Binding a DUF3343 domain-containing protein with an antibody

How can an antibody grip a surface that mixes aromatic rings with flexible, charged side chains? This site on a DUF3343 domain-containing protein from Eubacteriales spreads both kinds across helices and strands. Burying a ring is generally favorable, but burying a charge is costly unless a partner replaces the water it loses.

Target sequence: MSECYLSLVSLTYAYKAKESLRRRGISCRIVYTPEHLHTRGCGYSVAVQGDCERAARVLRQDGIKILN

Starting antibody Fv: VH: QVQLVQSGAEVKKPGASVKVSCKASGYTFTHYKMEWVRQAPRQGLEWMGEISPLRGTTRLNQKFKDRVTMTRDTSTSTVYMELSSLRSEDTAVYYCARFEHGSGFDYWGQGTLVTVSS VL: DIVMTQTPLSLSVTPGQPASISCRSSQSLVHSNGYAFTYWYLHKPGQPPQLLIYDVSIRFSGVPDRFSGSGSGTDFTLKISRVEAEDVGVYYCMQQLNRLLTFGGGTKVEIK

This is the structural model for those sequences.
Amino acid sequence: MSECYLSLVSLTYAYKAKESLRRRGISCRIVYTPEHLHTRGCGYSVAVQGDCERAARVLRQDGIKILN
Amino acid sequence: QVQLVQSGAEVKKPGASVKVSCKASGYTFTHYKMEWVRQAPRQGLEWMGEISPLRGTTRLNQKFKDRVTMTRDTSTSTVYMELSSLRSEDTAVYYCARFEHGSGFDYWGQGTLVTVSS
Amino acid sequence: DIVMTQTPLSLSVTPGQPASISCRSSQSLVHSNGYAFTYWYLHKPGQPPQLLIYDVSIRFSGVPDRFSGSGSGTDFTLKISRVEAEDVGVYYCMQQLNRLLTFGGGTKVEIK
Repeated sequence: MSECYLSLVSLTYAYKAKESLRRRGISCRIVYTPEHLHTRGCGYSVAVQGDCERAARVLRQDGIKILN
Repeated sequence: QVQLVQSGAEVKKPGASVKVSCKASGYTFTHYKMEWVRQAPRQGLEWMGEISPLRGTTRLNQKFKDRVTMTRDTSTSTVYMELSSLRSEDTAVYYCARFEHGSGFDYWGQGTLVTVSS
Repeated sequence: DIVMTQTPLSLSVTPGQPASISCRSSQSLVHSNGYAFTYWYLHKPGQPPQLLIYDVSIRFSGVPDRFSGSGSGTDFTLKISRVEAEDVGVYYCMQQLNRLLTFGGGTKVEIK
């Protein structure tokens, strides 16, 4: 399955996002946001394998803002 | 498959320098920092520092900052660690490891033995 | 620097019996965001170290459930519920609060 990237406002929120997804059985990795996706240079995203829409819903349910 | 392949063993005299390479494959090189860790004989693990391949910026253990240089080549997905003014106590196995926020050092190179002897 | 003090220095364990390894830090490893930056690694002879546990208690992918981590603040524990021959090696705790990384001194686990 393809990987998707959900961009977060800070590294702190990237860690919160990773924990939120882990509690729902969704594994992810925290990466630097790919330059071509949203911003040049700095930024953190969670990289999720598979169902990106479910992952996004989980983060929103936990009050975690997704920038993309 | 994530793979970190390091350069081969080195034998050096005191006062010389050594440069160890670590070639990454199986993932997007610039997404993760690379760490360097060493282990001297019958000693524990010791963190030496890290490099961001995206920017080439480093953060070094204070113990080594005057003797260590870390660089990278994004075109070959390779990081380098150079340790200068070698002493016998620098005899160790040197490891590179990928850093993922949250989980830590998730993949490690095979290690490079550096022996410093007169 | 944050000092990580690991005890015991070695364990000799009868196969199938539990083992417990303690790690104490010189200051709290819990960040203001609630995340604890504590990790456990196993270093088997002839192999690179391997990650076992991160964030105090979370097993890395592929790590058997006989490994568990616990603790908070300055005191952290790795437990092996039933030691097997493949668990032999040196166990290290590590901290990375604010990206400053130090390892504990290691605990050698061997089968008697």

Numbering runs sequentially along each chain, following no antibody scheme. Every structure and change in binding here is computed, and none is measured. Each mutant is built on the baseline, the best design so far, and compared with it.

What do heavy-chain T30E, K33W and S103W do to the starting design?

Prediction: Computed binding goes down. Neither antibody is placed reliably on the target, so contacts cannot explain why.

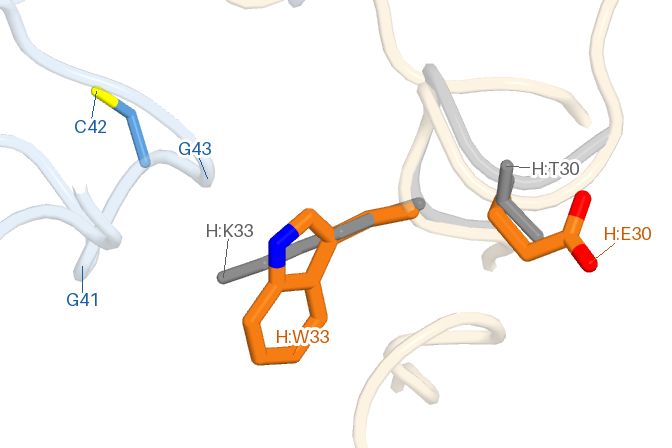
Heavy-chain K33W and T30E near target G41, C42 and G43, the old binder overlaid on the new pose, with old side chains gray, new ones orange and target residues blue. These views use one predicted model apiece and draw its polar contacts as dashes; the text follows the consensus of the predictions, so the two can differ.

What does heavy-chain S52V, in CDR-H2, do alone?

Prediction: The mutant is predicted to bind far better and becomes the baseline. The antibody now has a defined pose, with the valine against target Y32. A small nonpolar branch plausibly suits that ring better than a hydroxyl does in this setting.

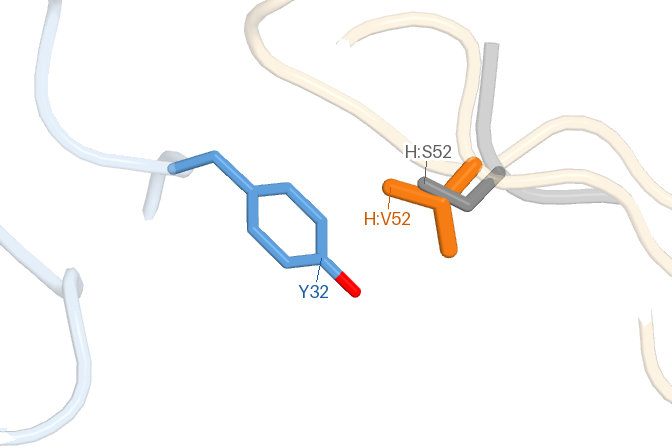
Heavy-chain S52V beside target Y32.

How do heavy-chain E100Y, G102Y and S103L fare in CDR-H3?

Prediction: They are strongly disfavored by the calculation. In the baseline, heavy-chain E100 forms a salt bridge with target K18, lies against target R29 and hydrogen-bonds to the backbone of target I30. The other two positions only graze the target. The mutant has no reliable pose, perhaps because it removes a useful charge and crowds the loop.

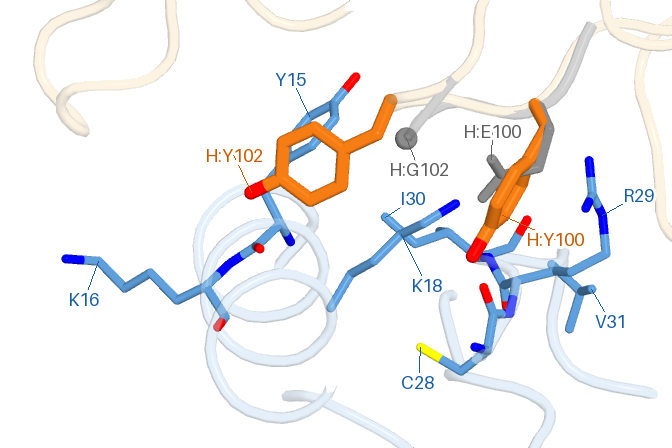
Heavy-chain E100Y and G102Y overlaid on the baseline pose near target Y15, K18, R29 and I30.

What about heavy-chain Y32S, G102R and D106I?

Prediction: This mutant is predicted to bind much more weakly, and its placement is uncertain. Heavy-chain Y32 normally hydrogen-bonds to target R29 and touches target V31, while heavy-chain D106 pairs with the same arginine's charge. Replacing both partners and adding a positive charge near target K18 could all contribute.

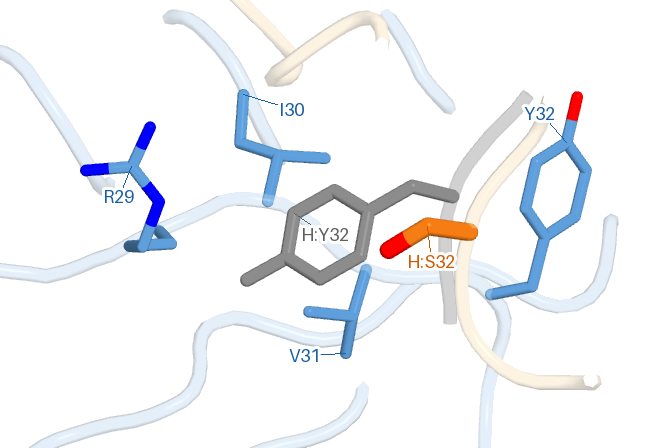
Heavy-chain Y32S overlaid on the baseline pose near target R29 and V31.

What follows from heavy-chain H31D, E100D and H101N?

Prediction: Computed binding drops sharply, leaving no dependable pose. In the baseline, heavy-chain H31 rests on target Y5 and V31, and heavy-chain H101 covers target L11, Y15 and I30, hydrogen-bonding to the tyrosine. Smaller polar groups probably cover these surfaces poorly, though the shortened acid may matter as much.

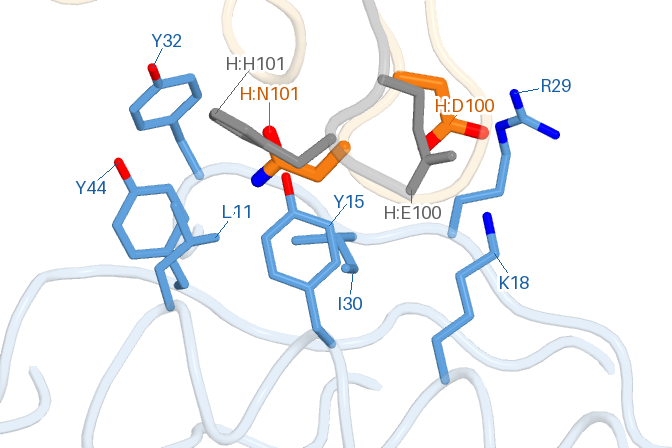
Heavy-chain H101N and E100D overlaid on the baseline pose near target L11, Y15, K18 and I30.

How do heavy-chain V52S and E100D combine with light-chain N33D?

Prediction: The combination is predicted to bind far worse. It alters the residues meeting target Y32, K18 and T12, respectively. With no trustworthy pose, the loss cannot be divided among them.

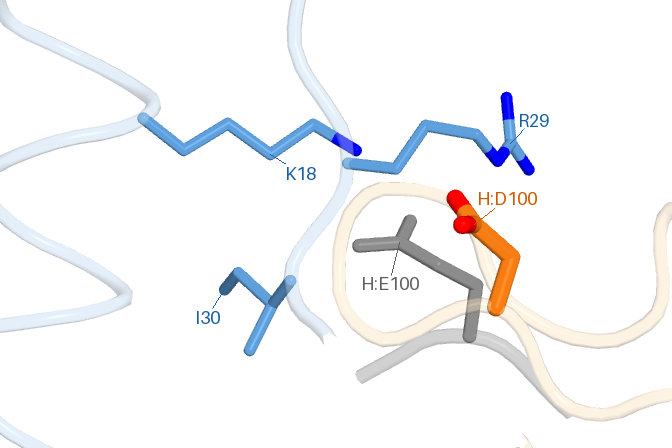
Heavy-chain E100D overlaid on the baseline pose near target K18, R29 and I30.

What happens with heavy-chain V52L, G102R and D106N?

Prediction: The calculation strongly disfavors them and finds no settled pose. Leucine needs more room at target Y32, arginine brings bulk and like charge toward target K18, and neutral asparagine cannot keep the salt bridge to target R29. Any of these might be responsible.

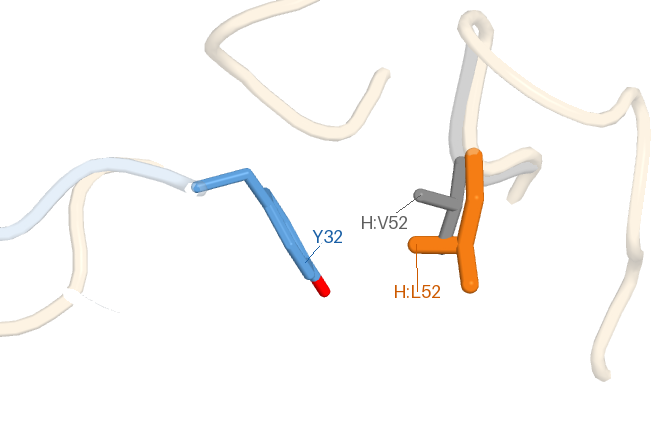
Heavy-chain V52L overlaid on the baseline pose beside target Y32.

Where do heavy-chain E100D and D106G with light-chain Y54D rank?

Prediction: Computed binding falls far below the baseline, and the pose is unresolved. Of the two acids contacting target R29, one is shortened and one removed, a likely cost. Light-chain Y54, in the framework, has no consistent target contact to lose.

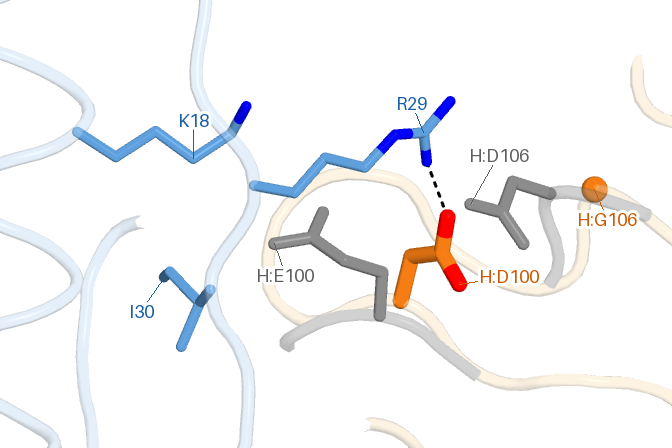
Heavy-chain E100D and D106G with target K18, R29 and I30.

What is the effect of heavy-chain Y32K, L54D and S103Y?

Prediction: Much weaker binding is expected, with no clear pose. Lysine replaces a ring lying against target R29, and aspartate replaces a leucine lying against target E35. Both would bring like charges together, suggesting repulsion.

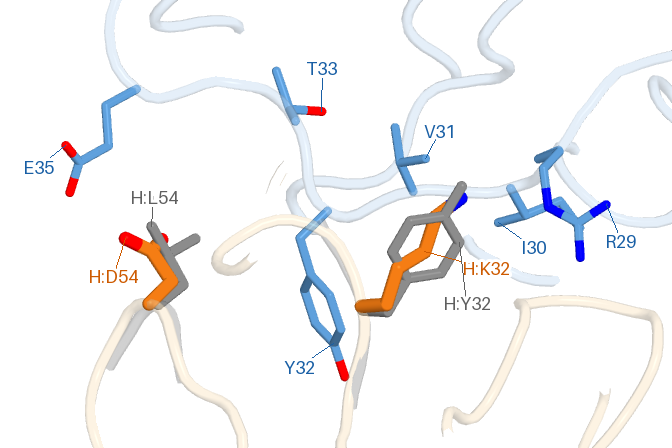
Heavy-chain Y32K and L54D overlaid on the baseline pose near target R29, V31 and E35.

What does heavy-chain E100M do by itself?

Prediction: It is predicted to bind far worse. Methionine still leans on target R29 but loses the salt bridge to target K18 and the hydrogen bond to target I30. Light-chain I58 also leaves target R22. Packing alone apparently cannot replace the carboxylate.

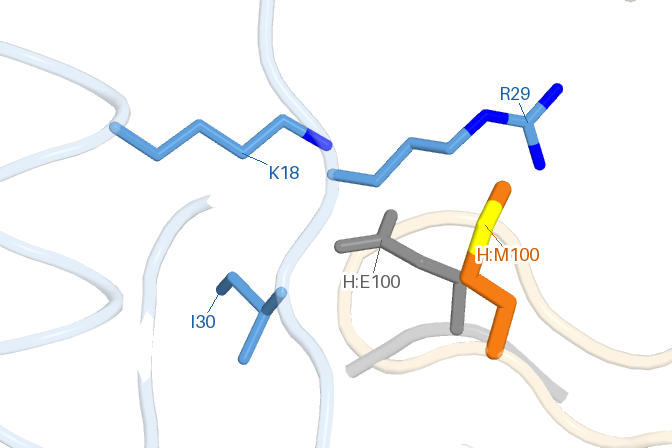
Heavy-chain E100M with target K18, R29 and I30.

How do heavy-chain H31Y and V52S fare with light-chain D55E?

Prediction: Computed binding goes down. The tyrosine keeps the histidine's contacts and reaches target P34, but the serine only brushes target Y32. The longer light-chain acid, at a position previously without steady contact, approaches target E19. Repulsion and looser packing may outweigh the added contact.

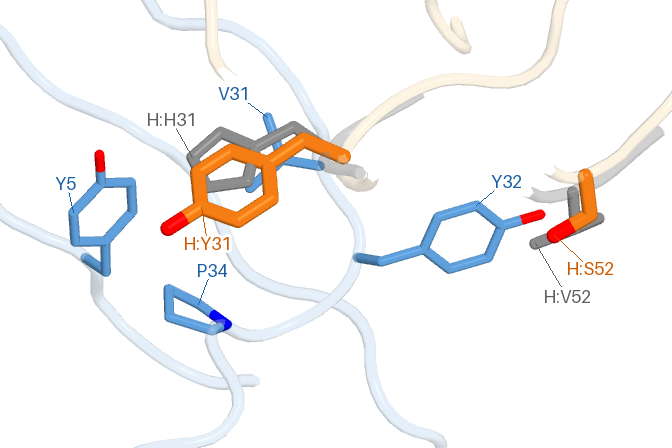
Heavy-chain H31Y and V52S with target Y5, V31, Y32 and P34.

And heavy-chain G102L alone?

Prediction: It is heavily disfavored by the calculation. The glycine scarcely touches target Y15 and K18, yet leucine leaves no reliable pose. Probably there is no room for a large side chain, or the loop needs glycine's backbone freedom.

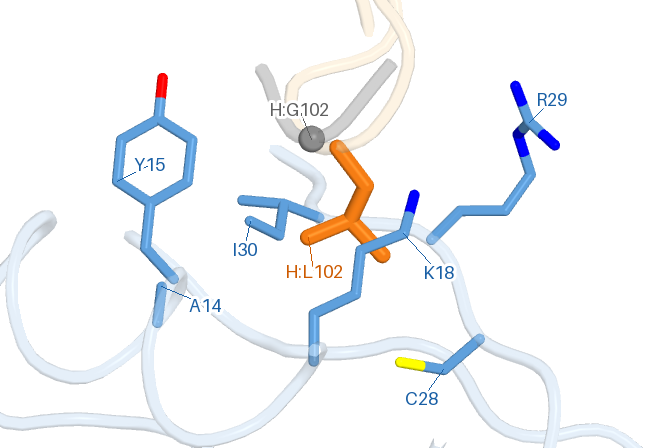
Heavy-chain G102L overlaid on the baseline pose near target A14, Y15, K18 and I30.

What comes of heavy-chain E100Q and D106P with light-chain N33H?

Prediction: The mutant is predicted to bind much more weakly and cannot be placed with confidence. Both salt-bridging acids become neutral, a plausible cause. Proline may also distort CDR-H3, and the effect of histidine near target T12 cannot be separated out.

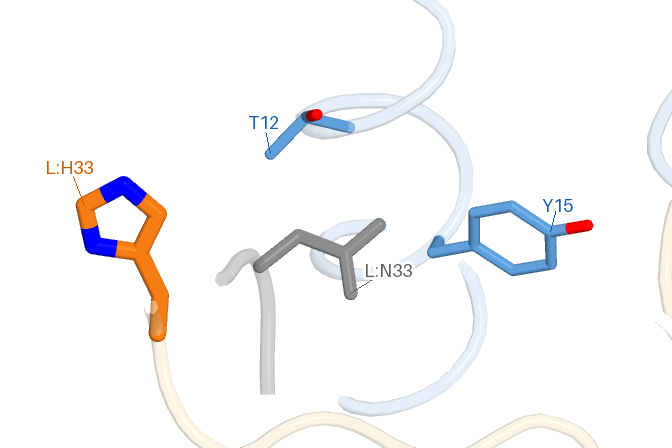
Light-chain N33H overlaid on the baseline pose near target T12 and Y15.

What does heavy-chain E100D do on its own?

Prediction: Computed binding goes down steeply, and the pose becomes uncertain. Aspartate keeps the charge but is one methylene shorter, so reach toward target K18 and the I30 backbone seems to matter. This edit could suffice to explain the earlier losses in mutants containing it.

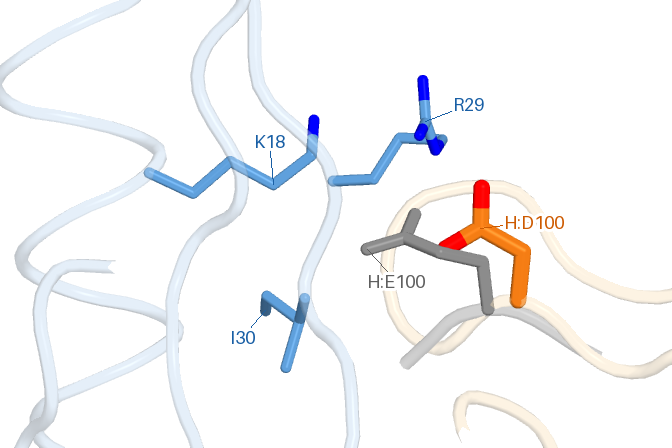
Heavy-chain E100D with target K18, R29 and I30.

How do heavy-chain K33P and V52S combine with light-chain I58R?

Prediction: This mutant is predicted to bind better, and all three edits enter the baseline. Proline and serine both sit against target Y32, as their predecessors do, and heavy-chain L54 joins them. In CDR-L2, the arginine keeps isoleucine's contact with target R22 and adds a salt bridge to target E19, which may outweigh the proximity of two positive charges. No edit is isolated, but valine is evidently dispensable in this combination.

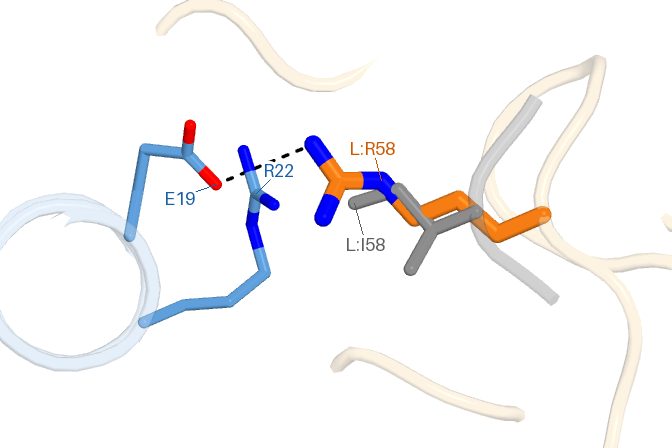
Light-chain I58R with target E19 and R22.

What about heavy-chain T30I and S52G with light-chain Y35F?

Prediction: Computed binding is far lower. Heavy-chain position 30 skims target Y32 either way, while glycine gives up most of serine's contact with that ring. The phenylalanine stays on target Y15 and also meets target K16 and E19, with no hydroxyl to offer those charges. Heavy-chain L54 leaves target Y32 too, so looser packing there is one possible cause.

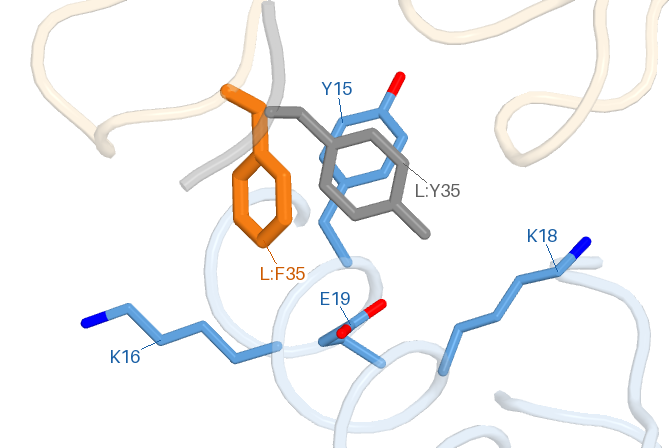
Light-chain Y35F with target Y15, K16, K18 and E19.

What happens with heavy-chain H31Y and light-chain A36T and Q96S?

Prediction: The mutant is predicted to bind more tightly, and its edits are kept. Like histidine, the tyrosine lies on target Y5 and V31 and shares a backbone hydrogen bond with target Y32. It adds a hydrogen bond to target Y5 and contact with target P34, a plausible source of the gain. Neither new light-chain residue steadily touches the target, although the old glutamine grazes target Y15, and indirect effects remain possible.

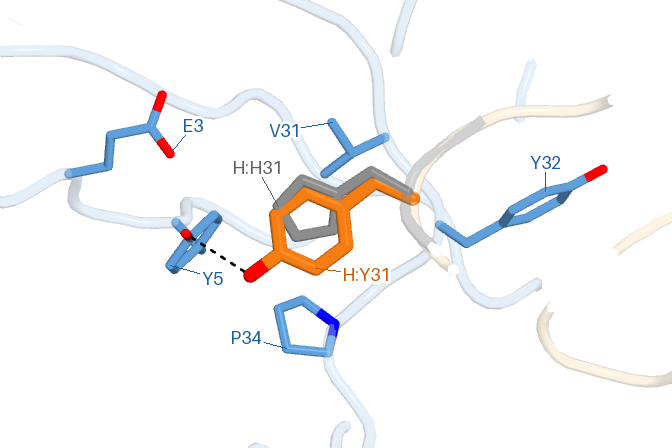
Heavy-chain H31Y with target Y5, V31, Y32 and P34.

The best design overall carries heavy-chain H31Y and K33P and light-chain A36T, I58R and Q96S, with heavy-chain position 52 back at serine. It is predicted to bind far better than the start, with moderate confidence in the modelled interface.

Final sequence: VH: QVQLVQSGAEVKKPGASVKVSCKASGYTFTYYPMEWVRQAPRQGLEWMGEISPLRGTTRLNQKFKDRVTMTRDTSTSTVYMELSSLRSEDTAVYYCARFEHGSGFDYWGQGTLVTVSS VL: DIVMTQTPLSLSVTPGQPASISCRSSQSLVHSNGYTFTYWYLHKPGQPPQLLIYDVSRRFSGVPDRFSGSGSGTDFTLKISRVEAEDVGVYYCMQSLNRLLTFGGGTKVEIK

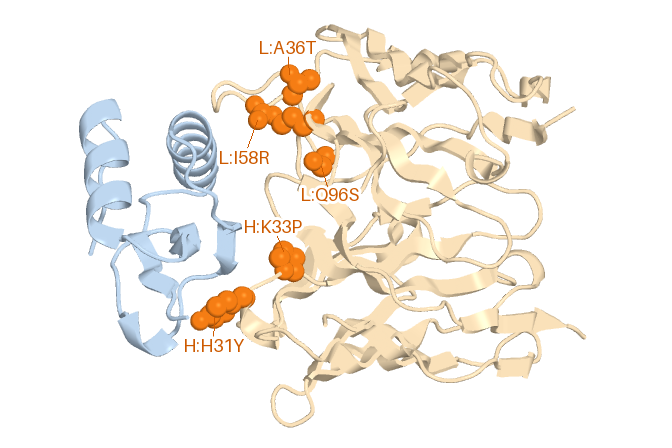
The final complex, with the target pale blue, the binder pale orange and side chains that differ from the start as orange spheres.

What, then, does this target want? The predictions favor acids facing target K18 and R29. The clearest case is a full-length glutamate at heavy-chain 100, which in the final model joins heavy-chain D106 in salt-bridging target R29. They also favor glycine at heavy-chain 102, with heavy-chain H101 and light-chain N33, Y35 and F37 gathered around target Y15.

Around target Y32, the favored design packs heavy-chain P33, S52 and L54, while valine is preferred at heavy-chain 52 in the starting background. Tyrosine at heavy-chain 31, spanning target Y5, V31 and P34, and arginine at light-chain 58, facing target E19, are supported only in combinations. The predictions argue against shortening or neutralizing heavy-chain E100 and against bulk at heavy-chain 102. Less directly, they discourage thinning the packing on target Y32 or adding a like charge with no compensating partner.